# A minibinder for a MarR-type protein from Micrococcaceae

A helical histidine stood out at the binding site of the target, an HTH marR-type domain-containing protein from Micrococcaceae. Its ring offered both hydrogen bonding and a flat surface for packing. All structures and outcomes here came from computation, and no affinity was measured.

Target sequence: MPVGKTTVVELVQGIQSLHGMLRCVAHLGIEPGEPGLAALGVLGYVHNNPRTRAAAAARWLGVGPAVLSRHVAELESSGMVVRRPDPDDARAQLLELTDAGRAAVERSIRQRGLLLQEMLVDWDESEARDAIETLGKIETILRAGVERGAGRRGAEGKAAV

Starting 63-residue binder: MDYDKQFDSIEERIEFLEENIDDPELAMFHYLKFLLYGGFDDEISDEDYDKINKLGLEIAEKL

Modelled complex:
Amino acid sequence: MPVGKTTVVELVQGIQSLHGMLRCVAHLGIEPGEPGLAALGVLGYVHNNPRTRAAAAARWLGVGPAVLSRHVAELESSGMVVRRPDPDDARAQLLELTDAGRAAVERSIRQRGLLLQEMLVDWDESEARDAIETLGKIETILRAGVERGAGRRGAEGKAAV
Amino acid sequence: MDYDKQFDSIEERIEFLEENIDDPELAMFHYLKFLLYGGFDDEISDEDYDKINKLGLEIAEKL
């Protein structure tokens, strides 16, 4: 049965509500001297997309190249990310997490997990598993959309950087 | 290319969504990227946060 328009609106409303709660929880998890939320977003992307090009990270995150470059430079100076030449194109650079970068992502996930676990005291395992499956489907749809957008850019003659 | 559009601020993204409300697939793509990735890049006023979310609902209704 196809998804109706009313259901689409309800999904957007659910995502909006979750986003507001995640912003609140994310602010509770940042310690002094740690990367800010924007830089943690870059770390999280590189964690999930190892050896990604900086240009691809900027496109996925929806930020300009200068904004991405500032966050990568911050992460480099704190020892969390390194740039590596792309073996297929020495002028392109790949982003890679250091051990410290991986530890920072894992600590952020753990801290948010502890907060969420307290919030979920009345849930059972099956409810949590259903939520995980549904969120994974949503991410897959968005990833497919980003890949389609990148293909359209290539077909229209813009070079990927 | 409009699917490759990148934004330096929430205000720029809001303007883009308003200008492209009649292409709701494109507008929804960029609204959802804000929700999942872009919403943490800058300090966001409550006014702008409410405004972009209202736009998201308008876009969804036009799909």
């Amino acid at each position: 049965m196809p998804v109706g328009k009313t259901t689409v609106v309800e999904l957007v409303q659910g995502i909006q509500s979750l986003h507001g709660m995640l912003r609140c929880v994310a602010h509770l998890g940042i310690e002094p001297g740690e990367p800010g939320l924007a830089a943690l977003g870059v770390l999280g992307y590189v964690h999930n997309n190892p050896r990604t090009r900086a240009a691809a990270a900027a496109r996925w995150l929806g930020v300009g190249p200068a904004v991405l470059s500032r966050h990568v430079a911050e992460l480099e100076s704190s020892g969390m990310v390194v740039r590596r030449p792309d073996p297929d194109d020495a002028r392109a650079q790949l982003l890679e997490l250091t051990d410290a970068g991986r530890a920072a992502v894992e600590r952020s996930i753990r801290q948010r997990g502890l907060l969420l676990q307290e919030m979920l005291v009345d849930w059972d395992e099956s409810e949590a598993r259903d939520a995980i499956e549904t969120l994974g489907k949503i991410e897959t749809i968005l990833r497919a959309g980003v890949e389609r957008g990148a293909g359209r850019r290539g077909a229209e003659g813009k070079a990927a950087v | 290319m409009d699917y490759d559009k990148q934004f330096d601020s929430i205000e720029e993204r809001i303007e883009f969504l308003e200008e492209n409300i009649d292409d709701p697939e494109l507008a929804m793509f960029h609204y959802l990227k804000f929700l999942l990735y872009g919403g943490f890049d800058d300090e966001i006023s409550d006014e702008d946060y409410d405004k972009i979310n209202k736009l998201g609902l308008e876009i969804a209704e036009k799909l």

The histidine, target H19, was hydrogen bonded to binder Y49 and the backbone of binder L35. Each mutant was built from and compared with the working design, the best binder so far. Substitutions always refer to the binder.

## Helices 2 and 3 and their neighbors

The first mutant, L57->A, shortened a helix 3 leucine that lay against target V12, Q13 and Q16. It was predicted to destabilize the complex and was discarded. No reliable binding geometry emerged, perhaps because a methyl group could not cover the same surface.

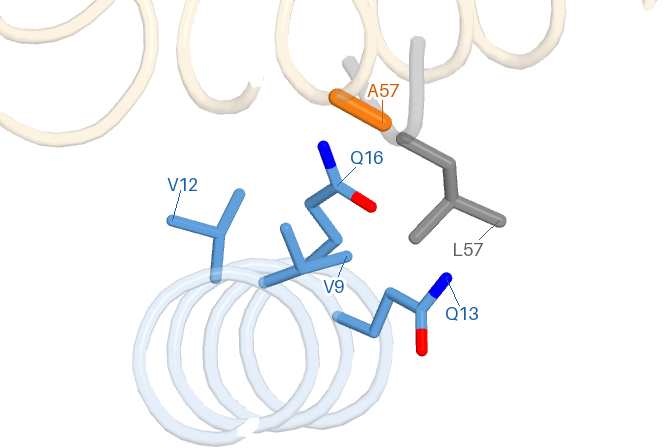
L57->A beside target V9, V12, Q13 and Q16, with the old side chain gray, the new one orange and target residues blue. Only one of the repeated predictions is pictured each time, with dashes for its possible hydrogen bonds; the text goes by what most predictions agree on, which may be fewer bonds.

Next came E12->D, L36->Q and D41->E together. E12 in helix 1 had no lasting target contact, L36 in helix 2 touched target L142, and loop residue D41 grazed target V63. Predicted stability was essentially unchanged, and none was kept. D12 and Q36 made no persistent contacts, while E41 reached target H19 and L37 and formed a salt bridge with R23. Gains and losses may have cancelled.

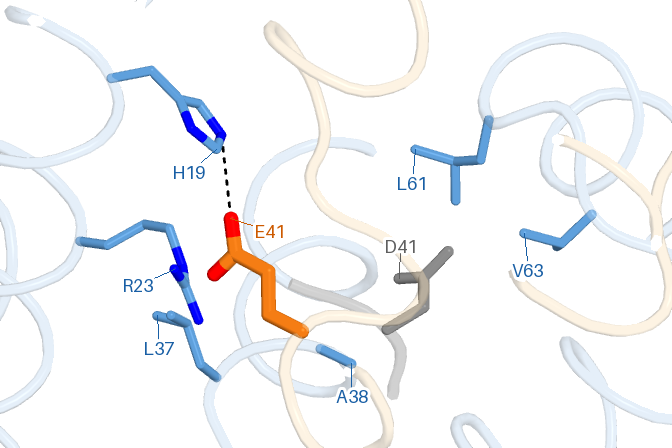
D41->E with target H19, R23, L37, A38, L61 and V63.

F29->H, F40->L and L57->Q altered three hydrophobic contacts. F29 in helix 2 had met target G145 and V146, loop residue F40 had met target L22, R23 and L37, and L57 had covered the patch around target V12. The trio was predicted to destabilize the complex and was dropped. The binder could not be placed reliably. Lost nonpolar surface was a plausible cause, though no single substitution could be blamed.

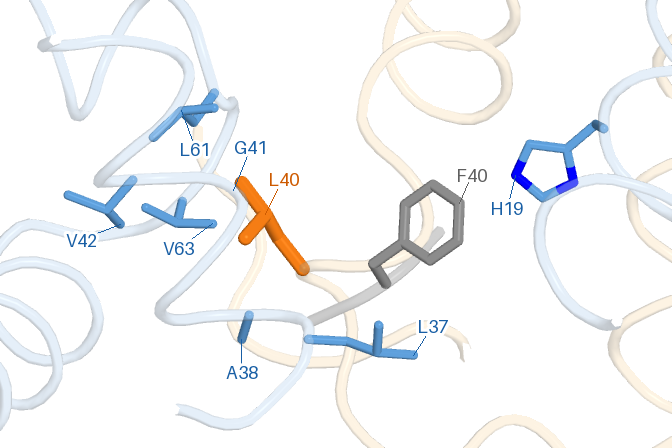
F40->L, laid onto the earlier design's pose, with target H19, L37, A38, G41, V42, L61 and V63.

Y37->L replaced a loop tyrosine that hydrogen bonded to target W60 and rested against W60 and L61. The prediction hardly moved, so tyrosine stayed. Leucine retained the L61 contact, and binder R13 gained a hydrogen bond to the backbone of target G62. The bond to W60 appeared dispensable in this pose.

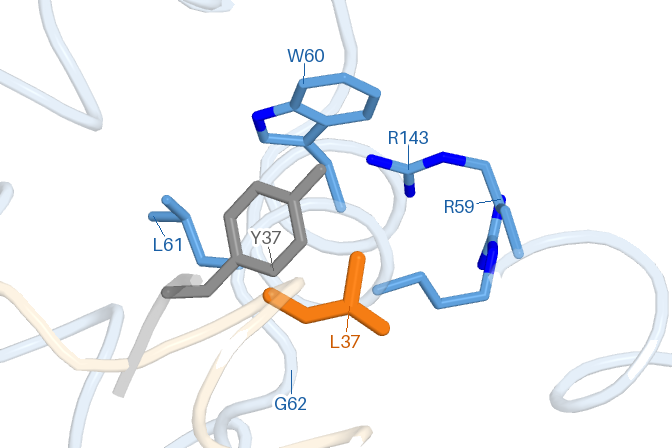
Y37->L with target R59, W60, L61, G62 and R143.

Another mutant combined D4->E, L36->Q and G38->D. Loop residue D4 had formed a salt bridge with target R153, L36 had touched target L142, and loop residue G38 had brushed target L61. Predicted to stabilize the complex, this became the working design. The pose shifted: E4 paired with target R152, Q36 and D38 made only glancing contacts, and binder Y37 gained packing and a hydrogen bond to the backbone of target A38. The new seating may have explained the gain, which belonged to the set as a whole.

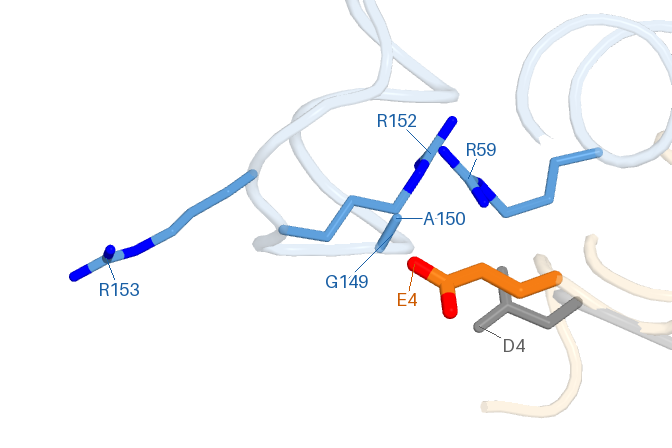
D4->E with target R59, G149, A150, R152 and R153.

In helix 2, L35->A trimmed a residue that met target H19 through both its side chain and a backbone hydrogen bond. The complex was predicted to be destabilized, and leucine was retained. Alanine preserved the hydrogen bond but lost the packing, and binder D41 lost its bonds to target R23 and H27. Despite new contacts elsewhere, covering the histidine ring seemed to matter.

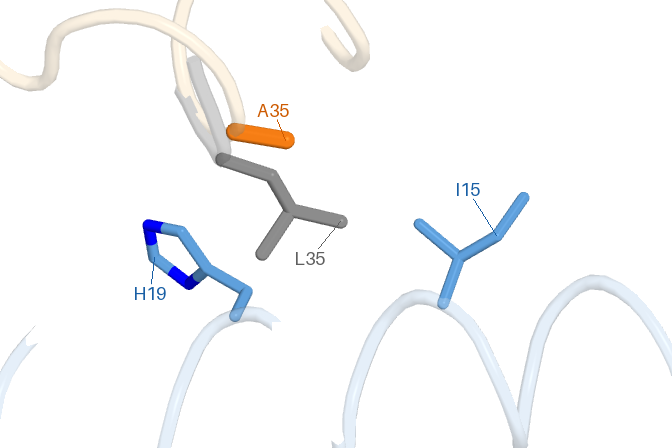
L35->A with target I15 and H19.

## The loop between helices 2 and 3

D41->E was then tested alone. In the shifted pose, D41 touched target R23 and L37, formed a salt bridge with R23, and hydrogen bonded to R23 and H27. The substitution was predicted to stabilize the complex and was adopted. E41 kept only the L37 contact, but binder D42 now also met target L37, and binder L32 met target L142. The benefit may therefore have been indirect. The same substitution had earlier been part of a neutral mutant, in a different background.

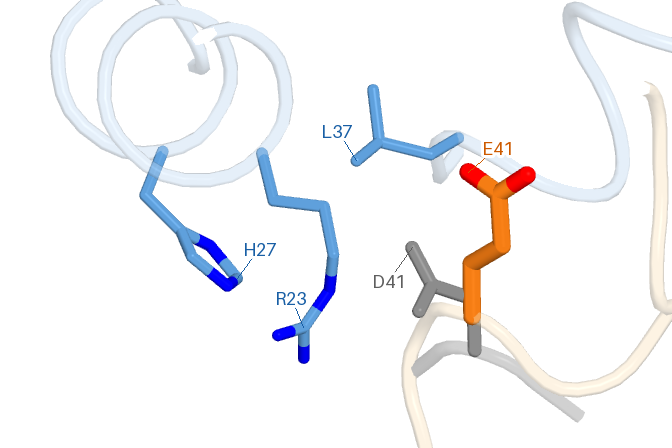
D41->E with target R23, H27 and L37.

S45->T added a methyl group to a loop residue with no sustained target contact. This mutant was predicted to stabilize the complex and became the working design. Threonine made no sustained contact either, so the interface offered no explanation.

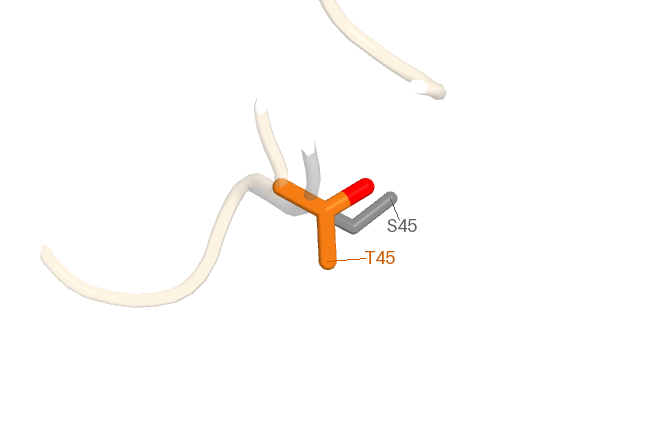
S45->T, with no target residue close enough to draw.

D42->I replaced an aspartate that lay against target G36 and L37 and hydrogen bonded to the backbone of L37 and A38. Strong destabilization was predicted, and the mutant was rejected. Isoleucine held no lasting contact. A carboxylate can accept hydrogen bonds from backbone amides exposed at the start of a helix, a likely role here that a hydrocarbon could not fill.

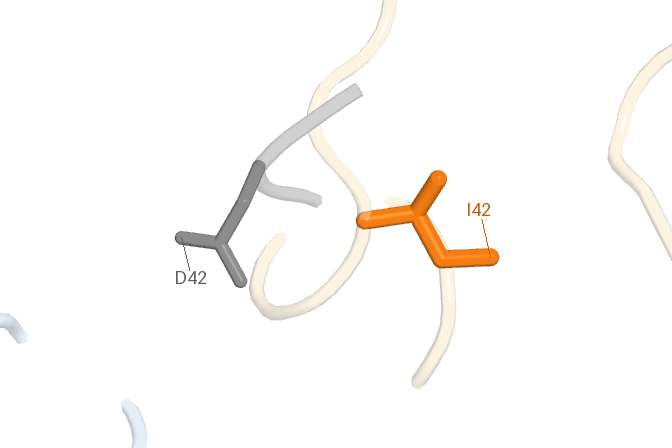
D42->I, with the old binder laid onto the new pose and no target residue close enough to draw.

D38->L changed a residue that only skimmed target V63. It was predicted to destabilize the complex severely, so aspartate remained. No dependable pose was found, which the faint original contact did not explain. Since glycine and aspartate had both been accommodated, the loop may have needed a turn geometry that suited leucine poorly.

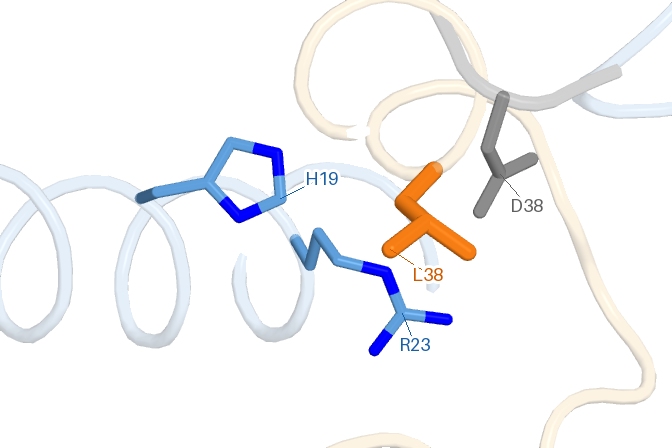
D38->L with target H19 and R23.

F40->E put a charge in place of a ring that now rested on target V67. A large predicted destabilization ruled it out. Glutamate only grazed target V67 and R70. Binder D42 also lost its hold on target L37, and binder E43 lost its salt bridge with target R70. The ring probably helped seat the surrounding loop.

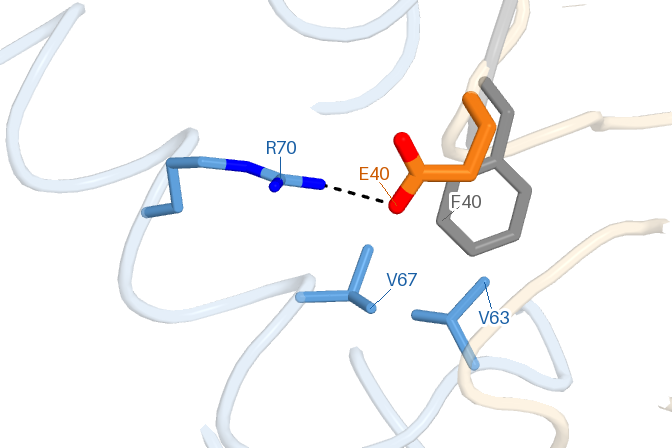
F40->E with target V63, V67 and R70.

## Helix 3 and the N-terminal loop

Y49->K and L57->I were made together in helix 3. Y49 had lain against target H19 and R23, hydrogen bonding to H19 and the backbone of G20, while L57 had touched target Q13 and Q16. The pair was predicted to destabilize the complex and was set aside. K49 had no stable contact, whereas I57 spanned target V9, V12, Q13 and Q16. Losing the tyrosine was the likelier cause, although it was not tested alone.

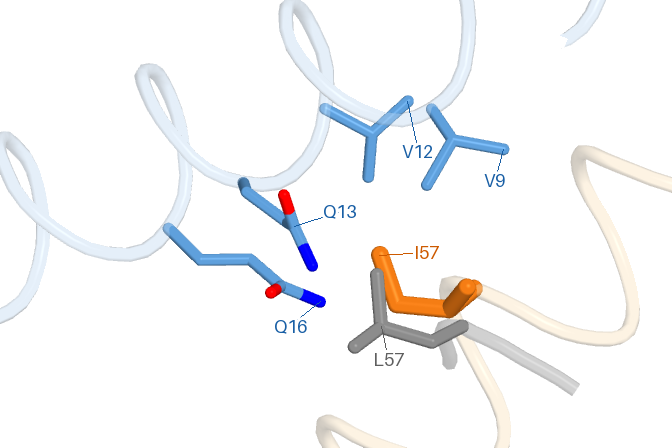
L57->I with target V9, V12, Q13 and Q16.

F7->A removed the ring from an N-terminal loop residue whose backbone hydrogen bonded to the backbone of target G62 and G64. Predicted stability stayed about level, and the working design kept F7. Alanine made the same bonds, suggesting that this position worked through its main chain.

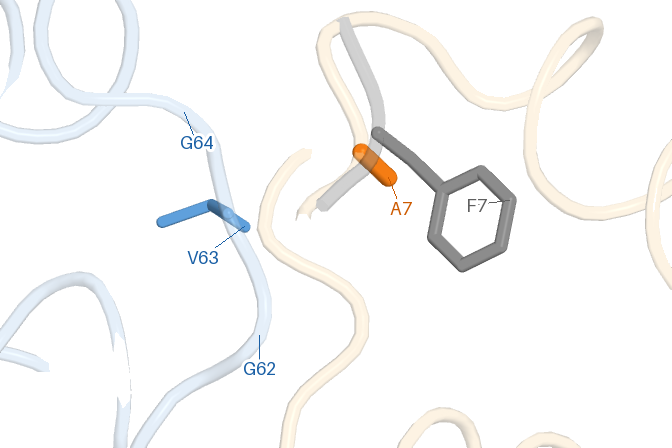
F7->A with target G62, V63 and G64.

## The loop beside target L37

E41->R reversed the charge of a residue that touched target L37. The mutant was predicted to destabilize the complex sharply and was discarded. Arginine contacted target L37 and A38 but came close to R23, so repulsion between positive charges was a likely penalty.

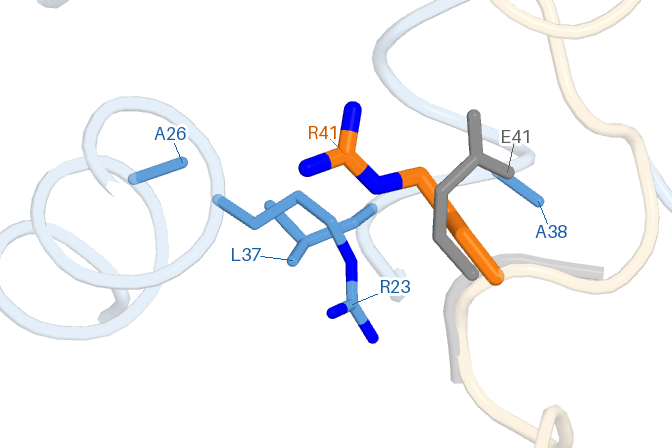
E41->R with target R23, A26, L37 and A38.

E41->P placed proline at the same contact with target L37. Marked destabilization was predicted, and glutamate stayed. Proline touched target L37 and A38, but binder D42 lost its packing against target G36 and L37 and its hydrogen bond to L37. The rigid ring probably pulled its neighbor out of position.

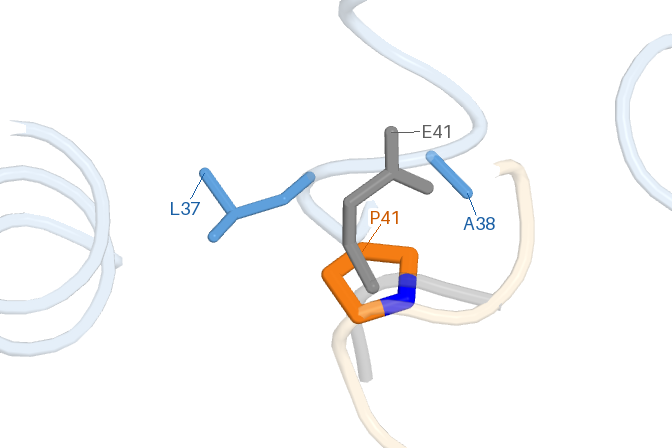
E41->P with target L37 and A38.

## In and around helices 1 and 2

I21->K, in a loop, and M28->F, in helix 2, changed residues without persistent target contacts. Together they were predicted to stabilize the complex, and both entered the working design. K21 made no contact, while F28 settled against target V12, which binder A60 no longer touched. The ring may have covered this valine better, but its effect was not separated from that of the lysine.

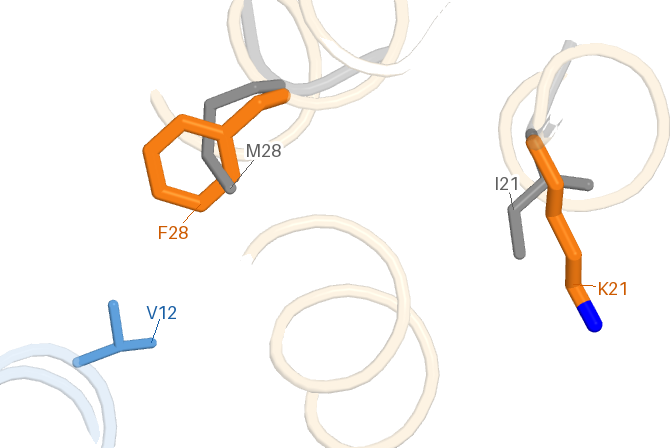
M28->F and I21->K, with target V12.

E11->K and E19->K reversed charges in helix 1, where neither glutamate engaged the target consistently. The predicted effect was negligible, and neither was kept. The lysines also made no lasting contacts, consistent with positions outside the interface.

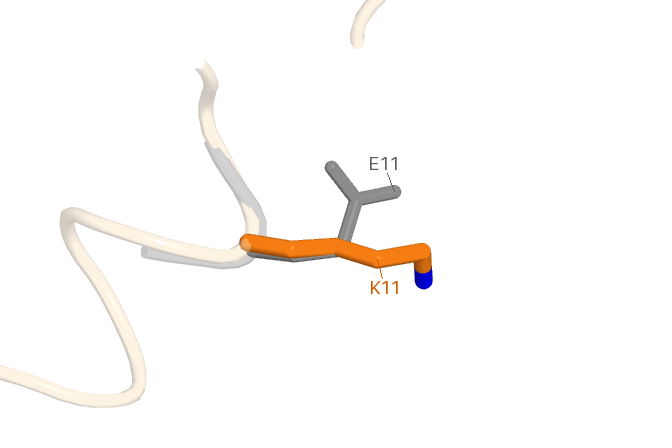
E11->K, with no target residue close enough to draw.

## The interface as a whole

The best design carried D4->E, I21->K, M28->F, L36->Q, G38->D, D41->E and S45->T. Its interface was modelled with confidence, and it was predicted to form a far more stable complex than the starting binder.

Final binder: MDYEKQFDSIEERIEFLEENKDDPELAFFHYLKFLQYDGFEDEITDEDYDKINKLGLEIAEKL

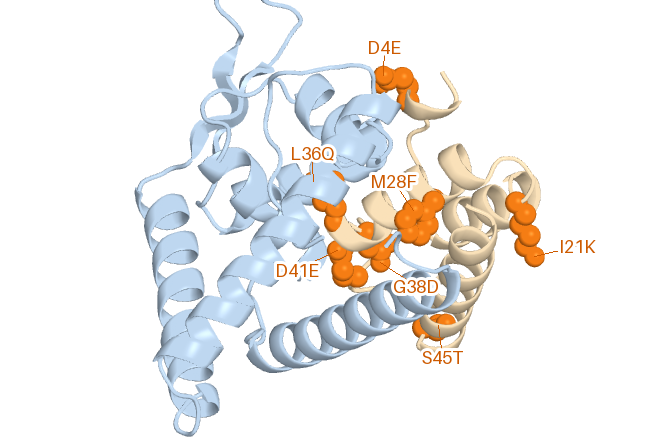
The final complex, with the target pale blue, the binder pale orange and side chains that differ from the start as orange spheres.

The predictions favored nonpolar cover along the target helix bearing V12, Q16 and H19. Binder L35 and L57 each outperformed alanine. Less directly, the results supported a hydrogen-bonding aromatic at binder position 49, beside target H19, and a ring at position 28, against target V12.

The loop between helices 2 and 3 was the most sensitive region. There the predictions favored aspartate at 38, phenylalanine at 40 against target V67, glutamate at 41, and aspartate at 42 bonded to the backbone of target L37 and A38. They disfavored bulky aliphatic residues at 38 and 42, a negative charge at 40, and proline at 41 or a positive charge there near target R23. Binder position 7, which paired with the target backbone, and positions 11 and 19 appeared to leave more freedom.